# Mutating a minibinder against Immunity protein 22

The target is Immunity protein 22 from Enterobacteriaceae: MSRDFSVYLHAAKMPAPPAWRAEIKQQGFACDLDDDFDPLTFSGFLPCPVEEKISGFEYYARELDDDDFAELDGVQPFNYSITFCAGSRPAETMAALAAASCLAKLSGGVLYDFYSGEMILAEHAVEWAKSQTA

The starting minibinder has 91 residues: GVEEHIEAFERIMREQLPGYAEELEKFLEEVRELAREVGREARRKGLDLTAVLAKFFYEEMVKFEDKYPEASKGFVPALRAMYKEFRKLAQ

Predicted structure:
């Protein structure tokens, strides 16, 4: 079963990919995010090996518009979203969870899990992601 | 175009998997024809050719990794090399 996540953030709070990669490792995820891409403009497949196995996810960066802002109820002052689309392999889900949760943490954003419909705040995102991979 | 992506992928795979030459050549023979089909469809649909082919080759590499798990040490550097080379081709 595929798993999709979005992270809503301020574009000004987007971490540089090397810092994002380092945070994934510091948090103990066995994932190695690519660190040579533009995180605000990249779209497509992004490699993220897991425990020496090839892995990755589809990555979509998009500015939020007025319709998006209304759907988020205007509570969060975010202007950008990153959507992570993981395939059915456990390594792909793990890579997406690690990347999305650490992005939310570093940016102070929120993680949205399309499967459960839950919004996860930045301070809970990594702990939540680890609960999903156990 | 499509042929440049295929040539880059084949070169990278041969460089990273020298101990599996026979298995790799059979794999590459099948994959290049499928890649041409995928490339034609991407152009017809107006999709990003490099992005579509990168995902296609990734999925084929997963199949090869599943068949030959002992070769996995070459798979991660091959994937990274392909991704970097394809970004150059997309410019």
């Amino acid at each position: 079963m595929s798993r999709d996540f979005s992270v809503y953030l301020h574009a000004a709070k987007m971490p540089a990919p090397p810092a994002w990669r380092a945070e994934i490792k510091q948090q103990g995820f066995a994932c190695d995010l690519d660190d040579d891409f533009d995180p605000l403009t990249f779209s497509g497949f992004l490699p993220c090996p897991v425990e020496e196995k090839i892995s990755g996810f589809e990555y979509y960066a998009r500015e939020l518009d007025d319709d998006d802002f209304a759907e988020l109820d205007g509570v969060q002052p975010f202007n950008y979203s990153i959507t992570f689309c993981a395939g059915s392999r456990p390594a792909e889900t793990m890579a997406a969870l690690a990347a999305a949760s650490c992005l939310a943490k570093l940016s102070g954003g929120v993680l949205y899990d399309f499967y459960s419909g839950e919004m996860i705040l930045a301070e809970h995102a990594v702990e939540w992601a680890k609960s999903q991979t156990a | 175009g499509v042929e440049e992506h295929i040539e880059a992928f084949e070169r990278i795979m041969r460089e990273q998997l020298p101990g599996y030459a026979e298995e790799l050549e059979k794999f590459l023979e099948e994959v290049r024809e499928l890649a041409r089909e995928v490339g034609r469809e991407a152009r017809r649909k107006g999709l990003d050719l490099t992005a579509v082919l990168a995902k296609f080759f990734y999925e084929e590499m997963v199949k090869f990794e599943d068949k030959y798990p002992e070769a996995s040490k070459g798979f991660v550097p091959a994937l990274r090399a392909m991704y970097k080379e394809f970004r150059k081709l997309a410019q």

The target site is a hydrophobic patch (F42, F45, P47, P49, I54) bordered by an acidic loop (D32, D34, D36) and by R89 and E92. The binder covers it with helices 3 and 4. All structures and binding effects here are computed predictions, not measurements.

Each candidate is built on the current lead and compared with it. Mutations carry forward only when their candidate becomes the lead.

## F to L at position 75

Binder F75, on helix 4, grazes target I54. The leucine variant is predicted to bind far better and becomes the lead. L75 also just grazes I54, while binder E65 gains packing against target K53 and I54. The smaller side chain may let its neighbours settle closer.

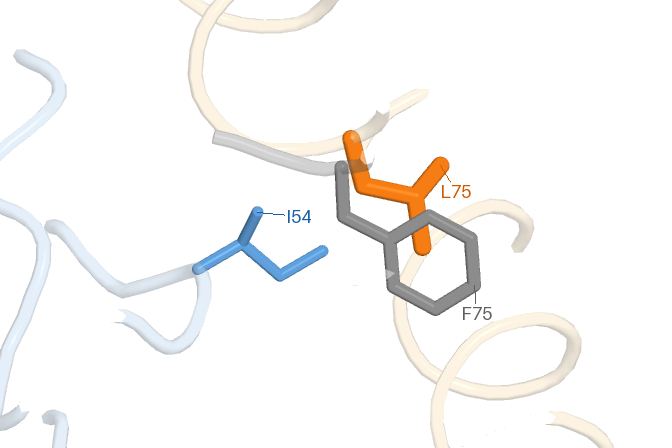
F to L at position 75 beside target I54, with the old side chain gray, the new one orange and the target blue. Dashes in these pictures mark polar contacts in a single prediction; a bond that most other predictions lack is treated as absent in the text.

## V to H at position 76

Binder V76, on helix 4, rests against target P49 and K53. My read of the prediction is a loss in affinity. H76 keeps only P49, and binder R80 loses its salt bridge to target D32, although binder K84 gains one to target D36. A polar ring probably fits less well here.

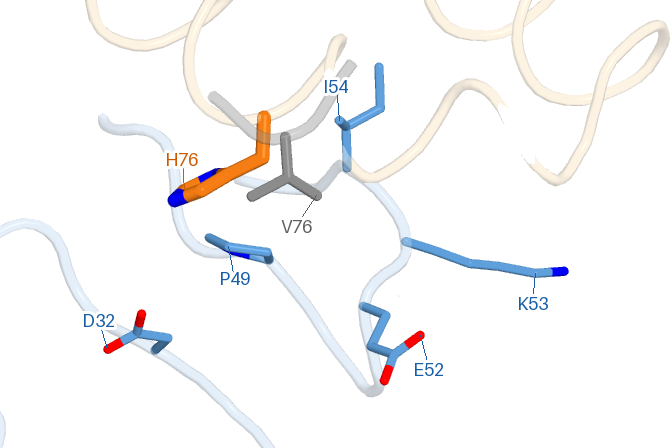
V to H at position 76, with target P49, E52 and K53.

## K to Y at position 55, E to R at 65, R to D at 87

On helix 3, binder K55 grazes target E58, while E65 contacts target K53 and I54 and pairs with R89. Binder R87, on helix 4, contacts target D36 and F37. Predicted binding goes down. Y55 reaches target F45, but R65 keeps only a hydrogen bond to the I54 backbone, and D87 merely brushes target F42. Either charge reversal could be responsible, but neither is isolated.

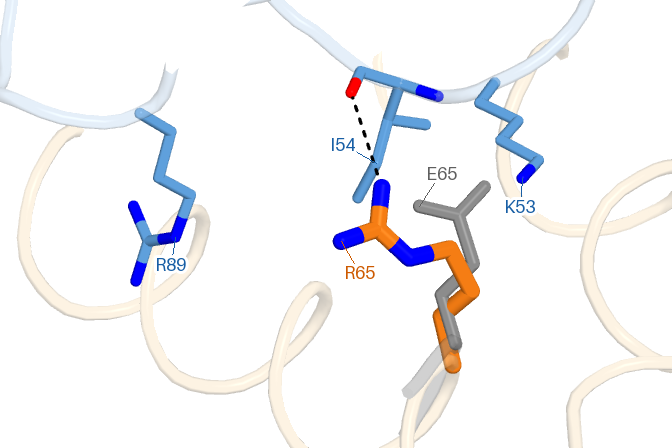
E to R at position 65, with target K53, I54 and R89.

## Y to I at position 58

Binder Y58, on helix 3, lies against target F45, I54, S55 and E92, and hydrogen-bonds to R89 and E92. Isoleucine gets flagged for a large predicted drop in affinity. It retains only F45, probably being too short to span the patch.

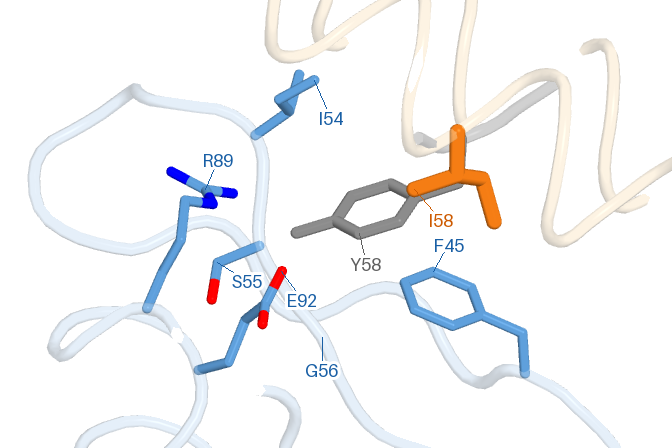
Y to I at position 58, with target F45, I54 and E92.

## Y to W at position 58

Tryptophan replaces the same tyrosine between target F45, I54 and E92. This is expected to leave the binder far less able to bind. W58 touches target F45, G56 and E92 but loses I54, S55 and the hydrogen bonds, suggesting the larger ring cannot sit the same way.

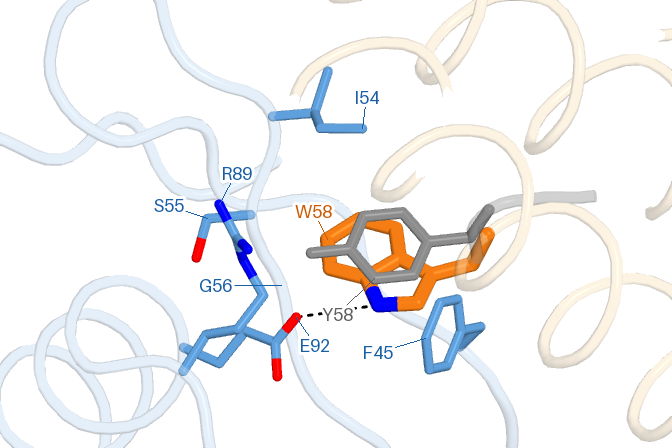
Y to W at position 58, with target F45, G56 and E92.

## K to E at position 63

Binder K63, on helix 3, has no lasting target contact. I read the prediction as no real difference, so the lead stays. E63 makes no stable contact either, which probably explains the tolerance.

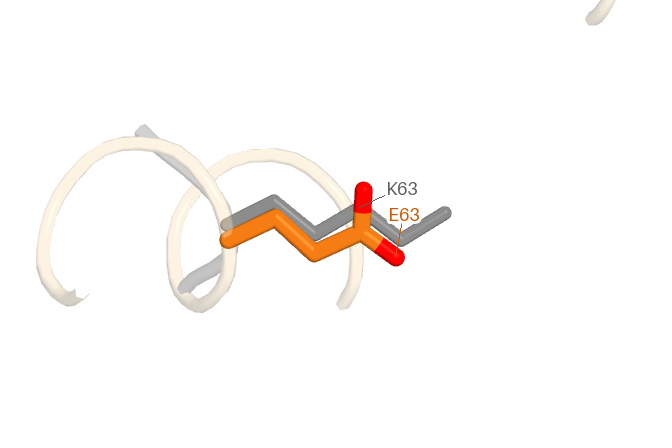
K to E at position 63, with no target residue near enough to draw.

## E to W at position 65

Binder E65 touches target K53 and I54, hydrogen-bonds to the I54 backbone and pairs with R89. Modelled binding falls sharply. W65 leans on K53 and R89 but makes neither polar interaction, and new contacts elsewhere apparently cannot compensate.

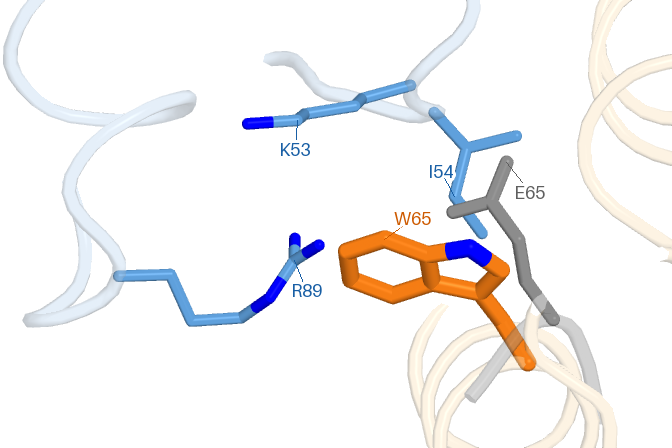
E to W at position 65, with target K53, I54 and R89.

## S to K at position 72

Binder S72, on helix 4, skims target E52 and K53. The predicted affinity comes back lower. K72 only brushes E52, and these light contacts do not explain the loss.

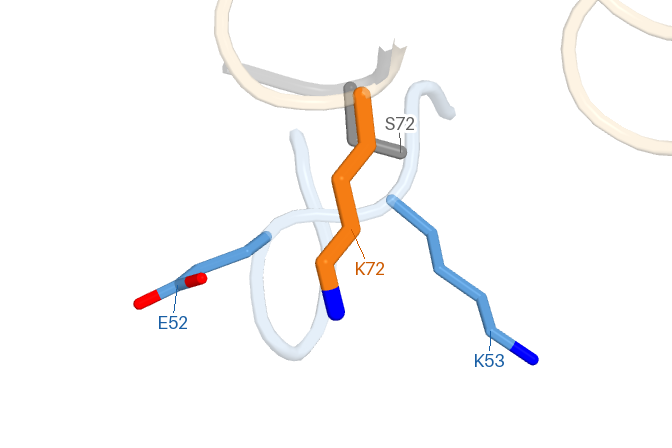
S to K at position 72, with target E52 and K53.

## K to R at position 55, Y to Q at 58, E to D at 65

Binder K55 grazes target E58, while binder Y58 and E65 both engage target I54 and R89. This variant is predicted to be far less able to bind. It has no reliable placement on the target, so its contacts cannot be read. Removing the ring and shortening the acid may weaken helix 3's hold together.

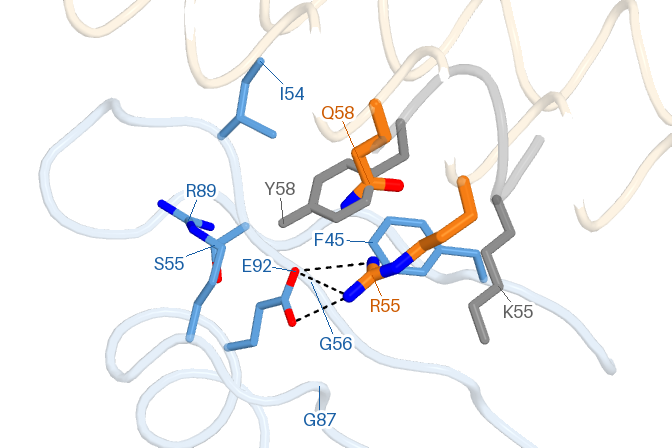
Y to Q at position 58 and K to R at 55, with target F45, I54 and E92.

## Y to F at position 58

This removes the hydroxyl from binder Y58, which hydrogen-bonds to target R89 and E92. My read is no real change in predicted affinity, and the lead keeps tyrosine. F58 preserves the packing against target F45, I54, S55 and E92, so the ring's fit seems to matter more than those bonds.

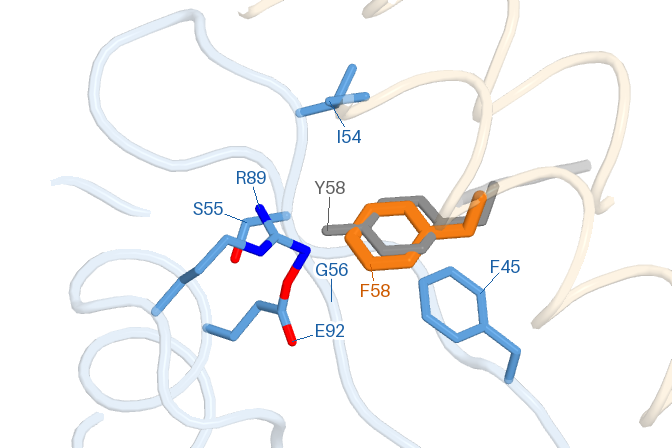
Y to F at position 58, with target F45, R89 and E92.

## K to R at position 55, Y to T at 83, K to R at 84

Binder K55 and K84 graze target E58 and D36, respectively. Binder Y83, on helix 4, covers target D34, F42, L46 and P47. Predicted binding goes up, and all three mutations enter the lead. R55 still grazes E58 and T83 keeps only P47, but R84 forms salt bridges with D34 and D36. That pairing is a plausible cause, though it is not tested alone.

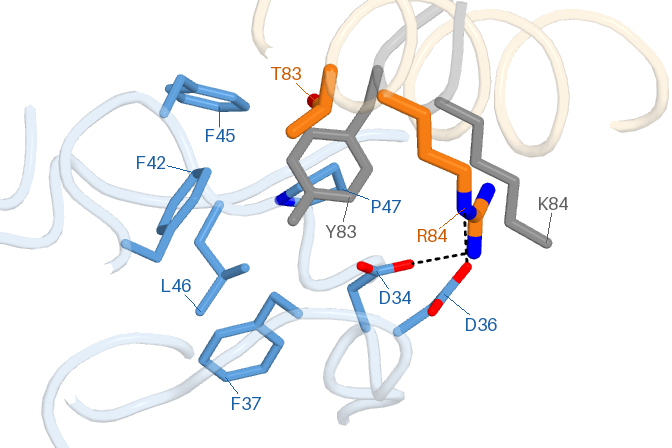
Y to T at position 83 and K to R at 84, with target D34, D36 and P47.

## L to F at position 75

Binder L75 lightly touches target I54. Restoring phenylalanine is flagged as a large predicted loss. F75 actually makes fuller contact with I54, so direct contact does not explain it. As before, its bulk may hinder the surrounding fit.

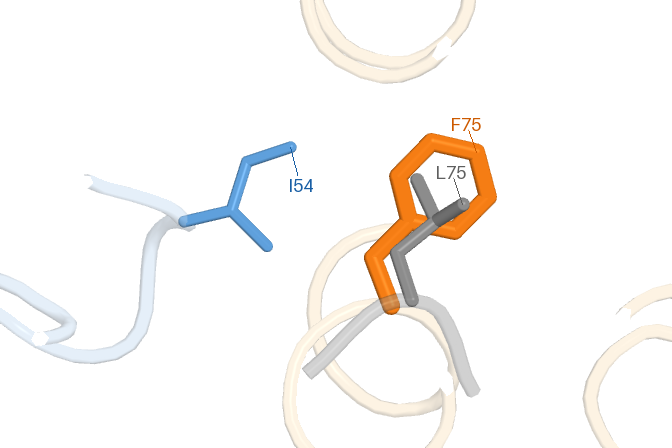
L to F at position 75, with target I54.

## L to F at position 49, S to D at 72, T to F at 83

Binder L49, on helix 3, has no stable target contact, S72 skims target E52 and K53, and T83 rests on target P47. The variant is expected to bind less well. F49 stays off the target, D72 presses against E52 and K53, and F83 adds target D34 and F42. Binder R84 trades its salt bridge with target D36 for D35. That trade, or an acid beside E52, might hurt, but the effects cannot be separated.

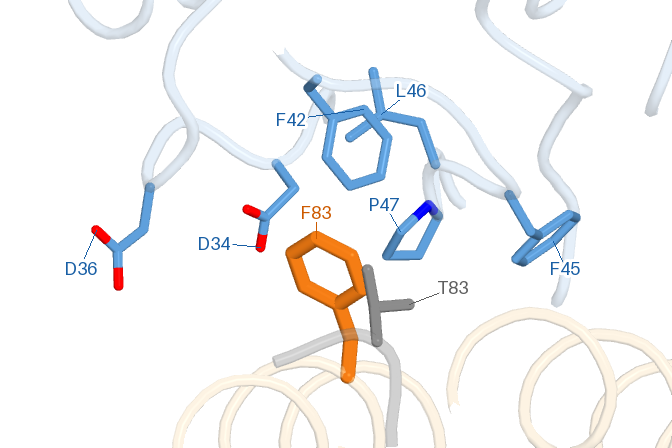
T to F at position 83, with target D34, F42 and P47.

## T to H at position 83

Binder T83 contacts only target P47. I read this as a predicted gain in affinity, making it the current lead. H83 keeps P47, adds target D34 and F42, and hydrogen-bonds to the D36 backbone. A polar ring probably suits this boundary between hydrophobic patch and acidic loop.

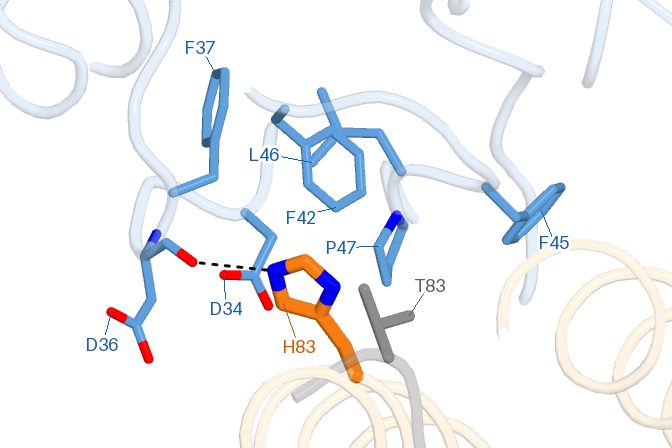
T to H at position 83, with target D34, D36, F42 and P47.

## Y to K at position 58

Binder Y58 still spans target F45, I54, S55 and E92. With lysine, computed binding goes down. K58 keeps F45 and forms a salt bridge with E92, which seemingly cannot replace the ring's broader packing.

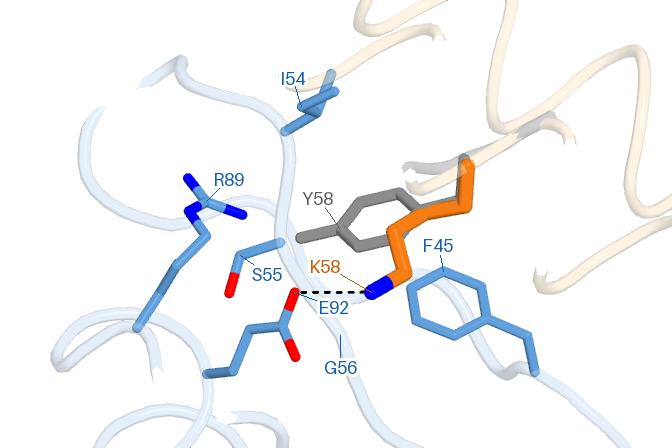
Y to K at position 58, with target F45, I54 and E92.

## Y to Q at position 58, L to V at 79, R to P at 80

Binder Y58 and helix 4's L79 share target F45 and I54, with L79 also touching P47. Binder R80 pairs with target D32 and D34. Predicted affinity comes back far lower. The binder shifts, Q58 keeps only F45, V79 keeps only I54, and P80 loses the salt bridges. Proline may also distort the helix, though no single mutation can be blamed.

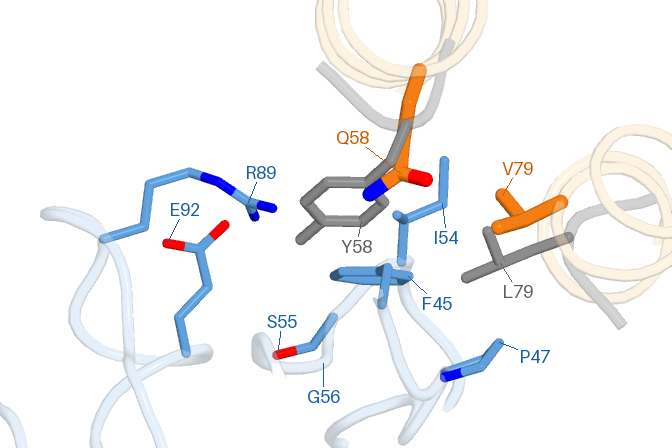
Y to Q at position 58 and L to V at 79, with target F45, P47 and I54.

## A to N at position 51

Binder A51, on helix 3, brushes target G44. The variant is predicted to bind about as well, so the lead stands. N51 only skims target S43 and G44, probably too lightly to matter.

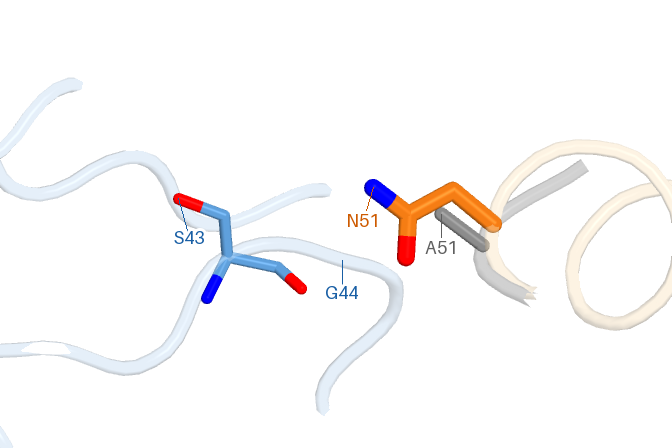
A to N at position 51, with target S43 and G44.

## What this target wants from a binder

The best design overall is the lead carrying H83: GVEEHIEAFERIMREQLPGYAEELEKFLEEVRELAREVGREARRKGLDLTAVLARFFYEEMVKFEDKYPEASKGLVPALRAMHREFRKLAQ

It differs from the start at R55, L75, H83 and R84, and is predicted to bind far better, with a confidently modelled interface.

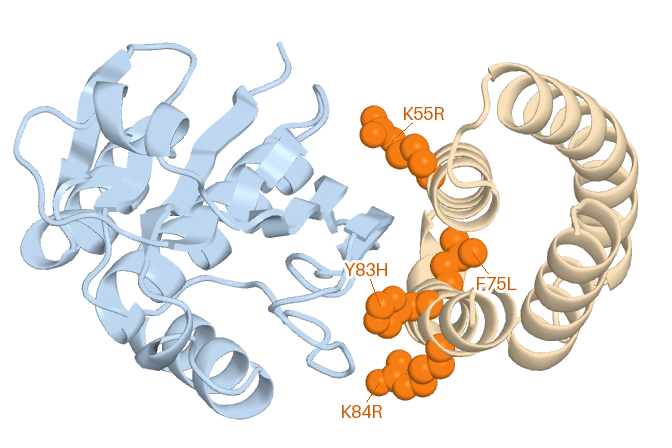
The final complex, with the target pale blue, the binder pale orange and side chains that differ from the start as orange spheres.

On helix 3, the predictions favor tyrosine or phenylalanine at position 58, spanning target F45 and I54, and glutamate at 65 against the I54 backbone. On helix 4, they favor leucine over phenylalanine at 75, valine over histidine at 76, and histidine over threonine at 83. Binder L79 covers the hydrophobic patch, and arginines at 80, 84 and 87 meet the acidic loop, although these positions are only changed in combinations.

The predictions argue against isoleucine, tryptophan or lysine at 58, tryptophan at 65 and lysine at 72. Less directly, they discourage proline at 80 and charge reversals at 65 or 87. Positions 51 and 63 tolerate the mutations tried. Overall, they favor well-fitted hydrophobic side chains over the target's patch and positive charge facing its aspartates.